The target was a BrnT family toxin from an Alphaproteobacteria bacterium: MDEISKASYEEFDWHDEKRKTNINKHKIDFVDATRDIFPFIHVIIPARKEGDEQRYKAIGESNGNIITVIFTERNEGRLCWVISARRARKGEKDEYINIIRNGQQKEKT

The starting binder was a nanobody of 114 residues, numbered sequentially along the chain: QVQLVESGGGLVQAGGSLRLSCAASGSPISRYIIGWYRQAPGKQRELVAAILRIGIPVYADSVKGRFTLSRDNAKNTVYLQMNSLKPEDTAVYYCNVMSLRNYWGQGTQVTVSS

Co-folded model of the target and the binder:
């Protein structure tokens, strides 16, 4: 989980109202965020649990910025349910940069 | 479908400078995270520097302050400027798209004599 991830979800989805408010608040569309992050190099780390639901952060690059997508897994791990997308905070940027730096320095032998 | 070609290696005295080029074709280089890697005989390949798609460079601690990575989108090329070269920088240098599944080209030899 702390290494460069190529996790592949079959589907991405969200509440339509959350998509609209996320565009208004953060100027990031979930459609663009998922399209720009998940097919390319990104990092997935666990976030705090919300009730019974484990949340995750996907950190990657979109539209000239390092962004964080908050999501949960549904449909037995096949569905990425997007909760929010925003510019990455300093610690999240550092985590992304550090994983890239460290993950590429270690070849498995 | 991006193809990358390394060039610019050679023999240089310690303290000298050299600039490596990674020229891309088939796709815009800015679409990818491009890494420079090096491998000395008998050692593991290691990341030297990478440039994010957004253009931010990242460096290994061993080269930070001496090496500068830059990207010229108009020429579809990434450059690694290597200053204050040391004999321990001697290696074959490779550029590649950063991924978990890499194949490697022939690289370009950098030899730093003392």
């Amino acid at each position: 989980m702390d290494e460069i991830s190529k996790a592949s979800y079959e589907e991405f989805d969200w509440h339509d109202e959350k998509r609209k408010t996320n565009i208004n608040k953060h100027k990031i569309d979930f459609v663009d965020a998922t399209r720009d992050i998940f097919p390319f190099i990104h990092v997935i780390i666990p976030a705090r649990k919300e009730g019974d639901e484990q949340r995750y952060k996907a950190i990657g690059e979109s539209n000239g910025n390092i962004i964080t997508v908050i999501f949960t897994e549904r449909n037995e791990g096949r569905l990425c349910w997007v909760i929010s997308a925003r510019r990455a905070r300093k610690g999240e940027k550092d985590e992304y940069i550090n994983i890239i730096r460290n993950g590429q320095q270690k070849e498995k032998t | 479908q991006v193809q990358l070609v390394e060039s610019g290696g050679g023999l240089v005295q310690a303290g000298g400078s050299l600039r490596l080029s990674c020229a891309a074709s088939g796709s815009p280089i800015s679409r990818y995270i491009i890494g420079w890697y090096r491998q000395a005989p008998g050692k593991q390949r290691e990341l030297v520097a990478a440039i994010l798609r957004i253009g931010i460079p990242v460096y290994a601690d061993s080269v930070k302050g001496r090496f500068t990575l830059s990207r010229d989108n108009a020429k579809n090329t990434v450059y690694l400027q290597m200053n204050s070269l040391k004999p321990e920088d001697t290696a074959v240098y490779y550029c590649n798209v950063m991924s978990l599944r890499n194949y490697w080209g022939q690289g370009t030899q950098v030899t730093v004599s003392s």

The site joined a helical stretch of the toxin, carrying Tyr96, Ile97, Ile100, Arg101 and Gln104, to its loop residues Phe40 and Ile41 and a strand-and-turn segment from Glu61 to Ile66. The nanobody's Ile33 in CDR1 and Met98 in CDR3 rested on Ile41 and Ile100. From CDR2, Arg53 and Ile54 formed backbone hydrogen bonds to Glu61, while framework residues Tyr37 and Leu47 leaned on the helix. All structures and binding outcomes described here came from computation rather than experiment. Each mutant was made from, and compared with, the best design so far, called the parent.

The mutant with valine in place of Ile34, in CDR1, was predicted to bind about as well as the parent. Neither side chain made a steady contact with the toxin, so trimming one carbon presumably mattered little. The binder's Leu52 picked up a contact with toxin Ile100, to no evident benefit, and the parent was retained.

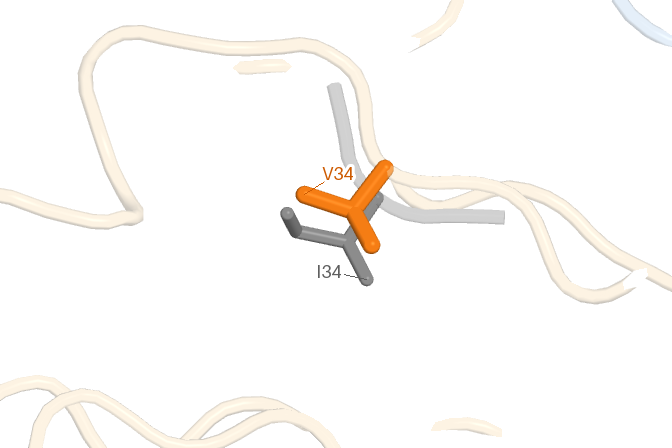
Valine in place of Ile34, with no toxin residue near enough to draw; close-ups show the old side chain in gray, the new one in orange and toxin residues in blue. Here and below, any dashes link polar atoms that lie close in one sampled model; the discussion ignores those that don't recur across predictions.

Introducing lysine in place of Arg31 (CDR1), arginine in place of Tyr59 (CDR2) and isoleucine in place of Leu100 (CDR3) sharply decreased the predicted affinity. In the parent, Arg31 had grazed the toxin's Phe40, Tyr59 had grazed its Arg101, and Leu100 had rested on its Lys6. The mutant could not be placed on the toxin with confidence. An arginine beside toxin Arg101 might have been repelled, but the three mutations could not be judged separately, and all were dropped.

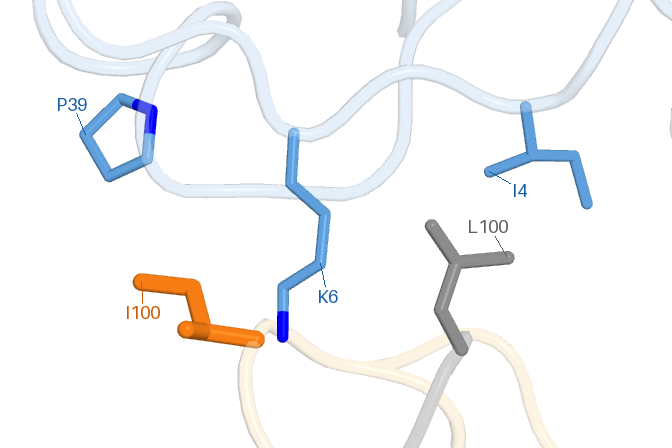
Isoleucine in place of Leu100, overlaid on the parent's pose near toxin Ile4, Lys6 and Pro39.

With methionine in place of Ala50, in CDR2, the predicted interface was better than the parent's. Alanine had made no steady contact, whereas methionine reached the toxin's Ile100, suggesting that its long, flexible side chain filled a nonpolar gap against the helix. The binder's Asn102 also gained a hydrogen bond to Gln104, although CDR2 gave up contacts with toxin Tyr96, Ile66 and Arg101. This mutant became the parent.

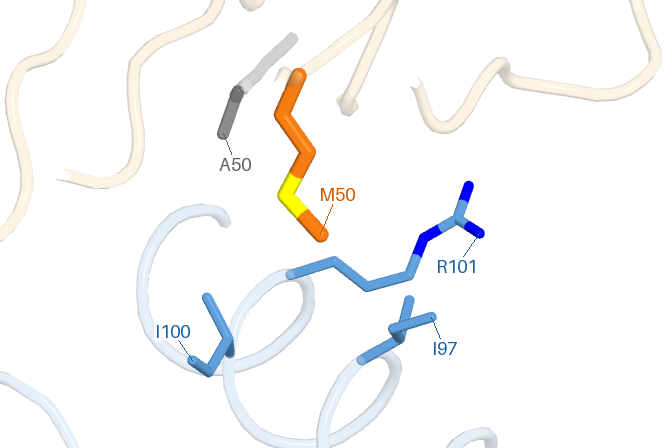
Methionine in place of Ala50, beside toxin Ile97, Ile100 and Arg101.

Relative to this parent, the mutant with histidine in place of Arg53 was expected to bind less well. Arginine had lain against the toxin's Phe40 and Glu61 and hydrogen-bonded to the Glu61 backbone. Histidine still bonded to Glu61 and packed against it, but lost Phe40. A shorter, mostly uncharged ring was probably a poor substitute for a long cation next to aromatic and acidic groups. Arg53 stayed.

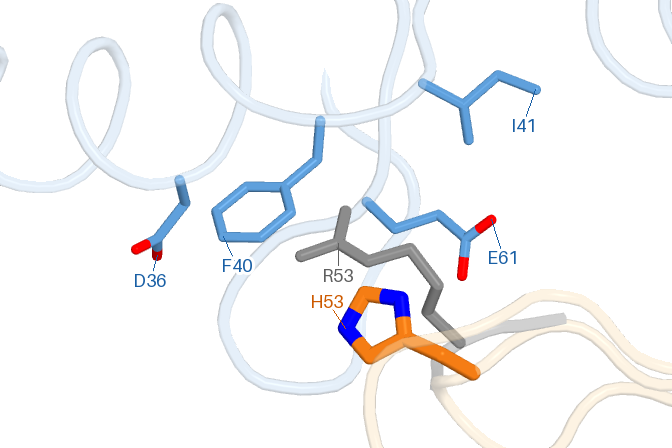
Histidine in place of Arg53, with toxin Asp36, Phe40, Ile41 and Glu61.

The mutant carrying lysine in place of Ile33 was a far weaker binder by prediction. Isoleucine had nestled against the toxin's Ile41 and Ile100, and with lysine no reliable arrangement of the complex emerged. Burying a charge between two hydrocarbon side chains is costly, which was the likely reason. The mutation was discarded.

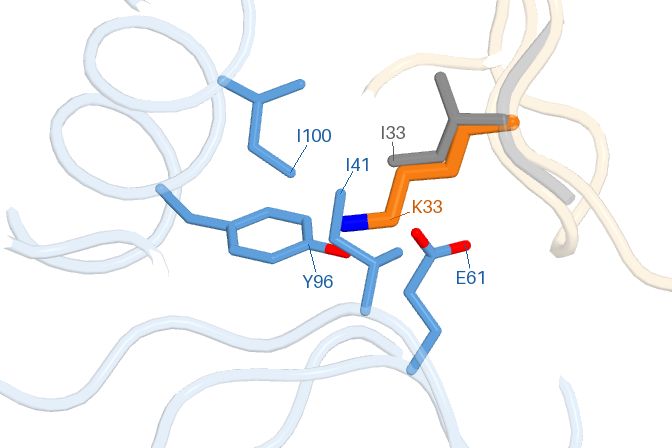
Lysine in place of Ile33, superimposed on the parent's pose among toxin Ile41, Glu61, Tyr96 and Ile100.

Putting leucine in place of Arg53 greatly lowered the computed affinity. Where arginine had engaged the toxin's Phe40 and Glu61, the mutant yielded no trustworthy binding mode. Leucine has neither the reach nor the hydrogen-bond donors of arginine, so nonpolar bulk alone seemed insufficient here. The parent stood.

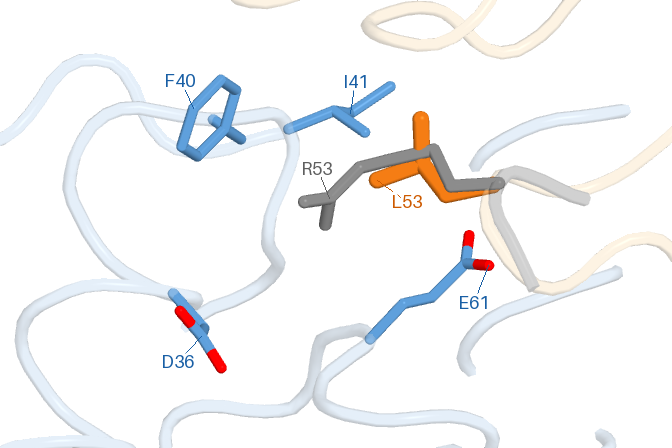
Leucine in place of Arg53, shown with toxin Asp36, Phe40, Ile41 and Glu61.

With tyrosine in place of Arg53, the modelled interface was far worse than the parent's. Again the position of the nanobody was too uncertain for contacts to be read. Tyrosine could in principle stack on the toxin's Phe40, but its rigid, neutral ring apparently could not reproduce the way arginine spanned Phe40 and Glu61. It was not kept.

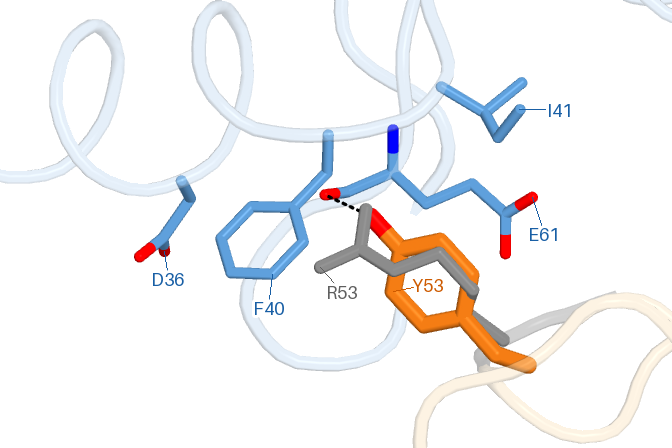
Tyrosine in place of Arg53, near toxin Asp36, Phe40, Ile41 and Glu61.

A mutant combining alanine in place of Met50, isoleucine in place of Val58 (CDR2) and asparagine in place of Leu100 was predicted to bind worse than the parent. Ala50 only brushed the toxin's Ile100, while Ile58 added Ile100 and Arg101 to the Ile97 contact that valine had made. Asn100 lost leucine's glancing contacts with toxin Ser5 and Pro39 to Ile41. The nanobody shifted, gaining a contact with Tyr96 but losing one with Phe40 and others with Gln104. The outcome fitted the earlier benefit of Met50, though the other mutations may have contributed, and the set was abandoned.

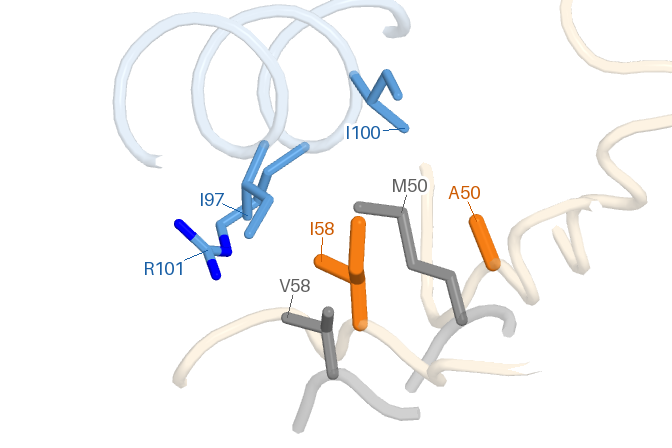
Isoleucine in place of Val58 and alanine in place of Met50, facing toxin Ile97, Ile100 and Arg101.

The mutant with valine in place of Met98 was a stronger predicted binder than the parent. Methionine had by now been resting on the toxin's Gln104; valine sat on Ile100 instead. The nanobody moved, bringing Met50 against toxin Arg101 while releasing the contact of Ile33 with Ile100 and those of Tyr37 and Asn102 with Gln104. The contacts alone did not explain the gain, but a compact side chain may have let the surfaces settle together better. Val98 was carried forward.

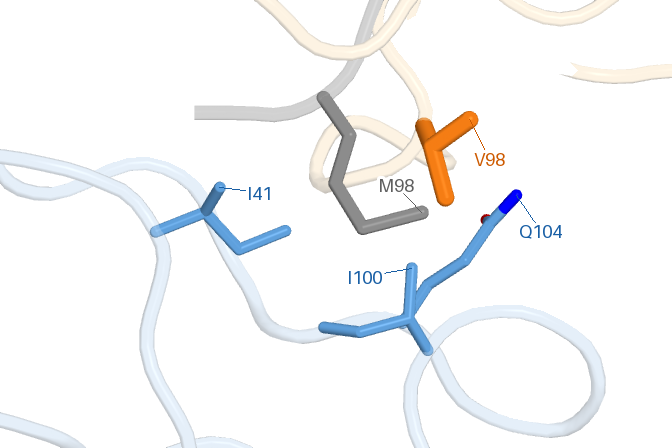
Valine in place of Met98, with toxin Ile41, Ile100 and Gln104.

Within CDR3, asparagine in place of Ser99, isoleucine in place of Arg101 and tryptophan in place of Asn102 together decreased the expected affinity. Ser99 had packed against the toxin's Ile41, which Asn99 merely skimmed, and binder position 101 made no steady contact in either form. Trp102, unlike the asparagine it replaced, spread over toxin Ile4, Gly103, Gln104 and Glu107. The pose changed, with Val98 sliding from Ile100 to Ile41 and Ile33 and Tyr37 regaining their helix contacts. A broader footprint thus brought no net benefit, and no single mutation could be blamed. None was retained.

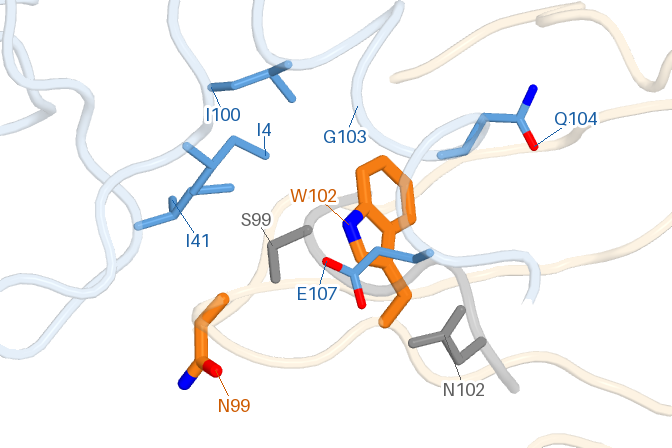
Tryptophan in place of Asn102 and asparagine in place of Ser99, with the parent overlaid on the new pose near toxin Ile4, Ile41, Gln104 and Glu107.

With glutamate in place of Leu100, the computed interface improved on the parent's. Leucine had leaned on the toxin's Glu107, whereas the new residue used its backbone to hydrogen-bond to Gln104. No salt bridge appeared, so the role of the charge was unclear; a polar side chain may simply have suited this edge of the site. This mutant became the parent.

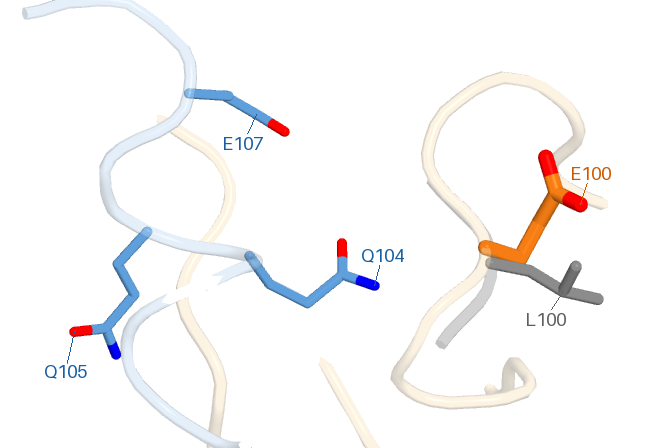
Glutamate in place of Leu100, beside toxin Gln104, Gln105 and Glu107.

Isoleucine in place of Val58, now on its own, left predicted binding about the same. Both side chains lay against the toxin's Ile97, and the extra carbon found no new partner. The position appeared to accept either branched residue, and valine stayed.

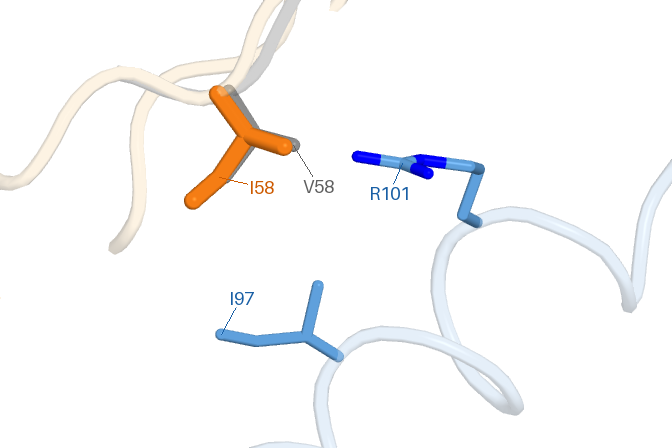
Isoleucine in place of Val58, next to toxin Ile97 and Arg101.

The mutant with glutamine in place of Arg53 was modelled as a weaker binder than the parent. It kept its own backbone bond to the toxin's Glu61 and its packing there, but lost Phe40 and the hydrogen bonds arginine had made to the backbones of Asp36 and Glu61. New CDR2 contacts with toxin Ile66, Ile97 and Arg101 did not compensate. Like histidine, glutamine fared less badly than leucine or tyrosine, suggesting that polarity helped but could not replace arginine's reach and charge. Arg53 remained.

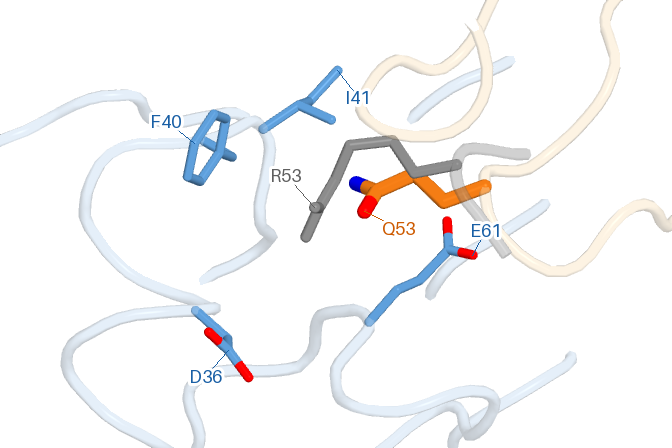
Glutamine in place of Arg53, among toxin Asp36, Phe40, Ile41 and Glu61.

Serine in place of Ile54 reduced the predicted affinity. Isoleucine had covered the toxin's Glu61, Gly64 and Asn65; of these, serine packed only against Gly64. It kept the backbone bond to Glu61 and added another hydrogen bond there, and the binder's Glu100 formed a salt bridge with toxin Lys6. These polar gains apparently did not repay the lost packing, and the mutation was set aside.

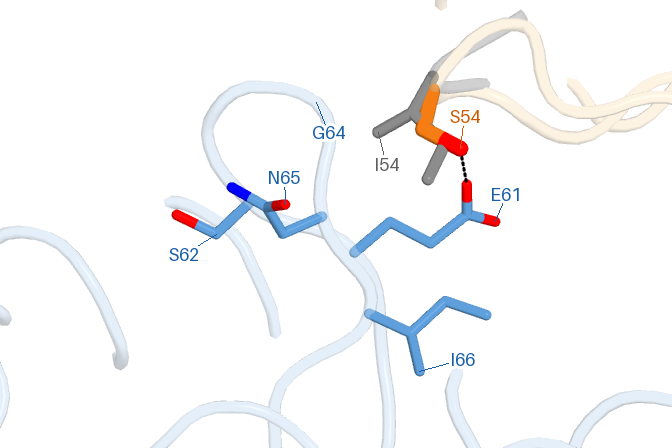
Serine in place of Ile54, at the toxin segment containing Glu61, Gly64, Asn65 and Ile66.

With histidine in place of Ile54, the predicted interface was much worse than the parent's. Histidine also kept the backbone bond and added a hydrogen bond to the toxin's Glu61, while exchanging contact with Asn65 for Ile66. So modest a change did not account for the size of the loss. Taken with serine, it suggested that this turn preferred an aliphatic surface to another polar partner. Ile54 was kept.

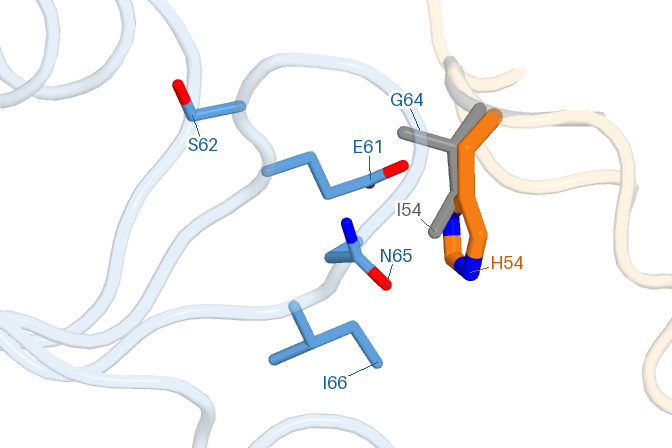
Histidine in place of Ile54, against toxin Glu61, Gly64, Asn65 and Ile66.

A mutant with valine in place of Ile34, glutamate in place of Ile56 (CDR2) and glycine in place of Ser99 was expected to bind better than the parent. Val34 made no steady contact, Glu56 just reached the toxin's Ile66 where isoleucine had had no partner, and Gly99 grazed Ile41, as serine had, but no longer Gln104. The larger changes lay elsewhere: binder Ile33 met Tyr96, Tyr37 met Gln105, and framework Arg45 hydrogen-bonded to the Gln104 backbone. Meanwhile Met50 left toxin Arg101, Leu52 left Glu61, and Arg53 lost its bond to Asp36. The benefit was probably indirect and could not be assigned to one mutation, although Val34 alone had earlier been neutral. All three were carried forward.

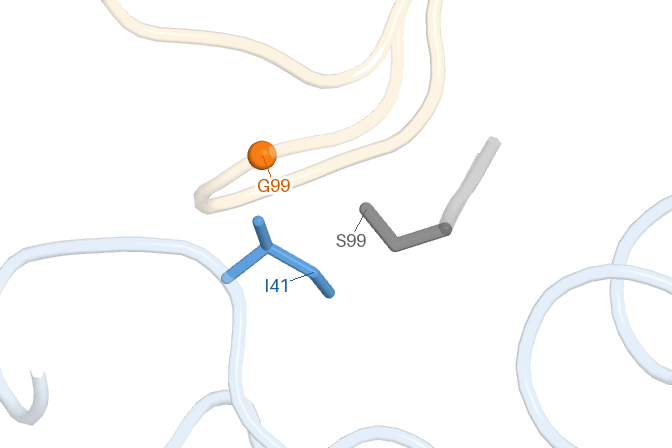
Glycine in place of Ser99 near toxin Ile41, with the parent overlaid on the new pose.

The mutant with isoleucine in place of Val98 was a weaker predicted binder than this parent. Both residues packed against the toxin's Ile41 and Gln104, but the neighboring binder residue Asn96 lost its hydrogen bond and packing with Gln104, while Tyr37 gained a bond to the backbone of toxin Arg101. Since valine had also outperformed methionine, space here was probably tight enough for one more carbon to matter. Val98 stayed.

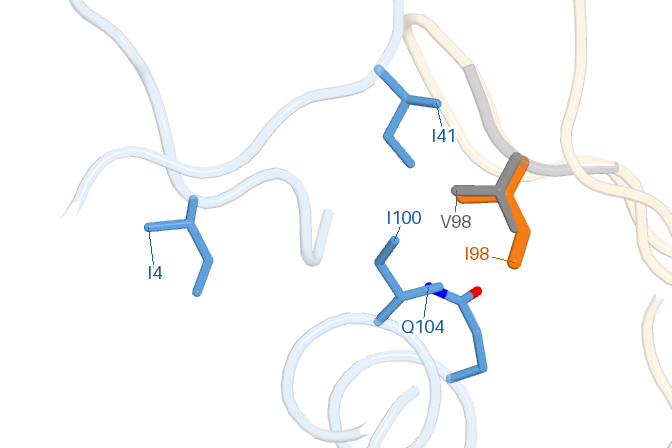
Isoleucine in place of Val98, with toxin Ile4, Ile41, Ile100 and Gln104.

The best design overall carried Val34, Met50, Glu56, Val98, Gly99 and Glu100. It was predicted to bind far better than the starting nanobody, through a confidently modelled interface: QVQLVESGGGLVQAGGSLRLSCAASGSPISRYIVGWYRQAPGKQRELVAMILRIGEPVYADSVKGRFTLSRDNAKNTVYLQMNSLKPEDTAVYYCNVVGERNYWGQGTQVTVSS

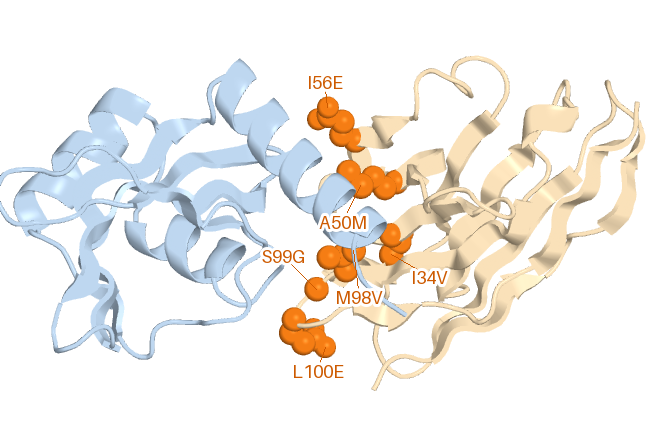
The final complex, with the toxin in pale blue, the nanobody in pale orange and the side chains that differ from the start as orange spheres.

For this toxin, the predictions favored well-fitted nonpolar side chains over its Ile41, Ile97 and Ile100: isoleucine at binder position 33, a far-reaching methionine at 50, a compact valine at 98, and either valine or isoleucine at 58. At the toxin's Glu61 they favored backbone hydrogen bonds from CDR2, with arginine at 53 extending to Phe40 and isoleucine at 54 covering the Gly64 turn. Toxin residues Gln104, Gln105 and Glu107 were met by the binder's Tyr37, Arg45, Leu47, Asn96, Asn102 and Trp104, a largely polar network whose members were not tested singly. Glutamate was preferred to leucine at binder position 100, although it held no steady contact in the final model. The changes to avoid were a lysine in the nonpolar center at 33, any of the tested replacements for Arg53, a polar residue at 54, and extra bulk at 98. An added hydrogen bond or a wider footprint was not, by itself, a sign of better predicted binding.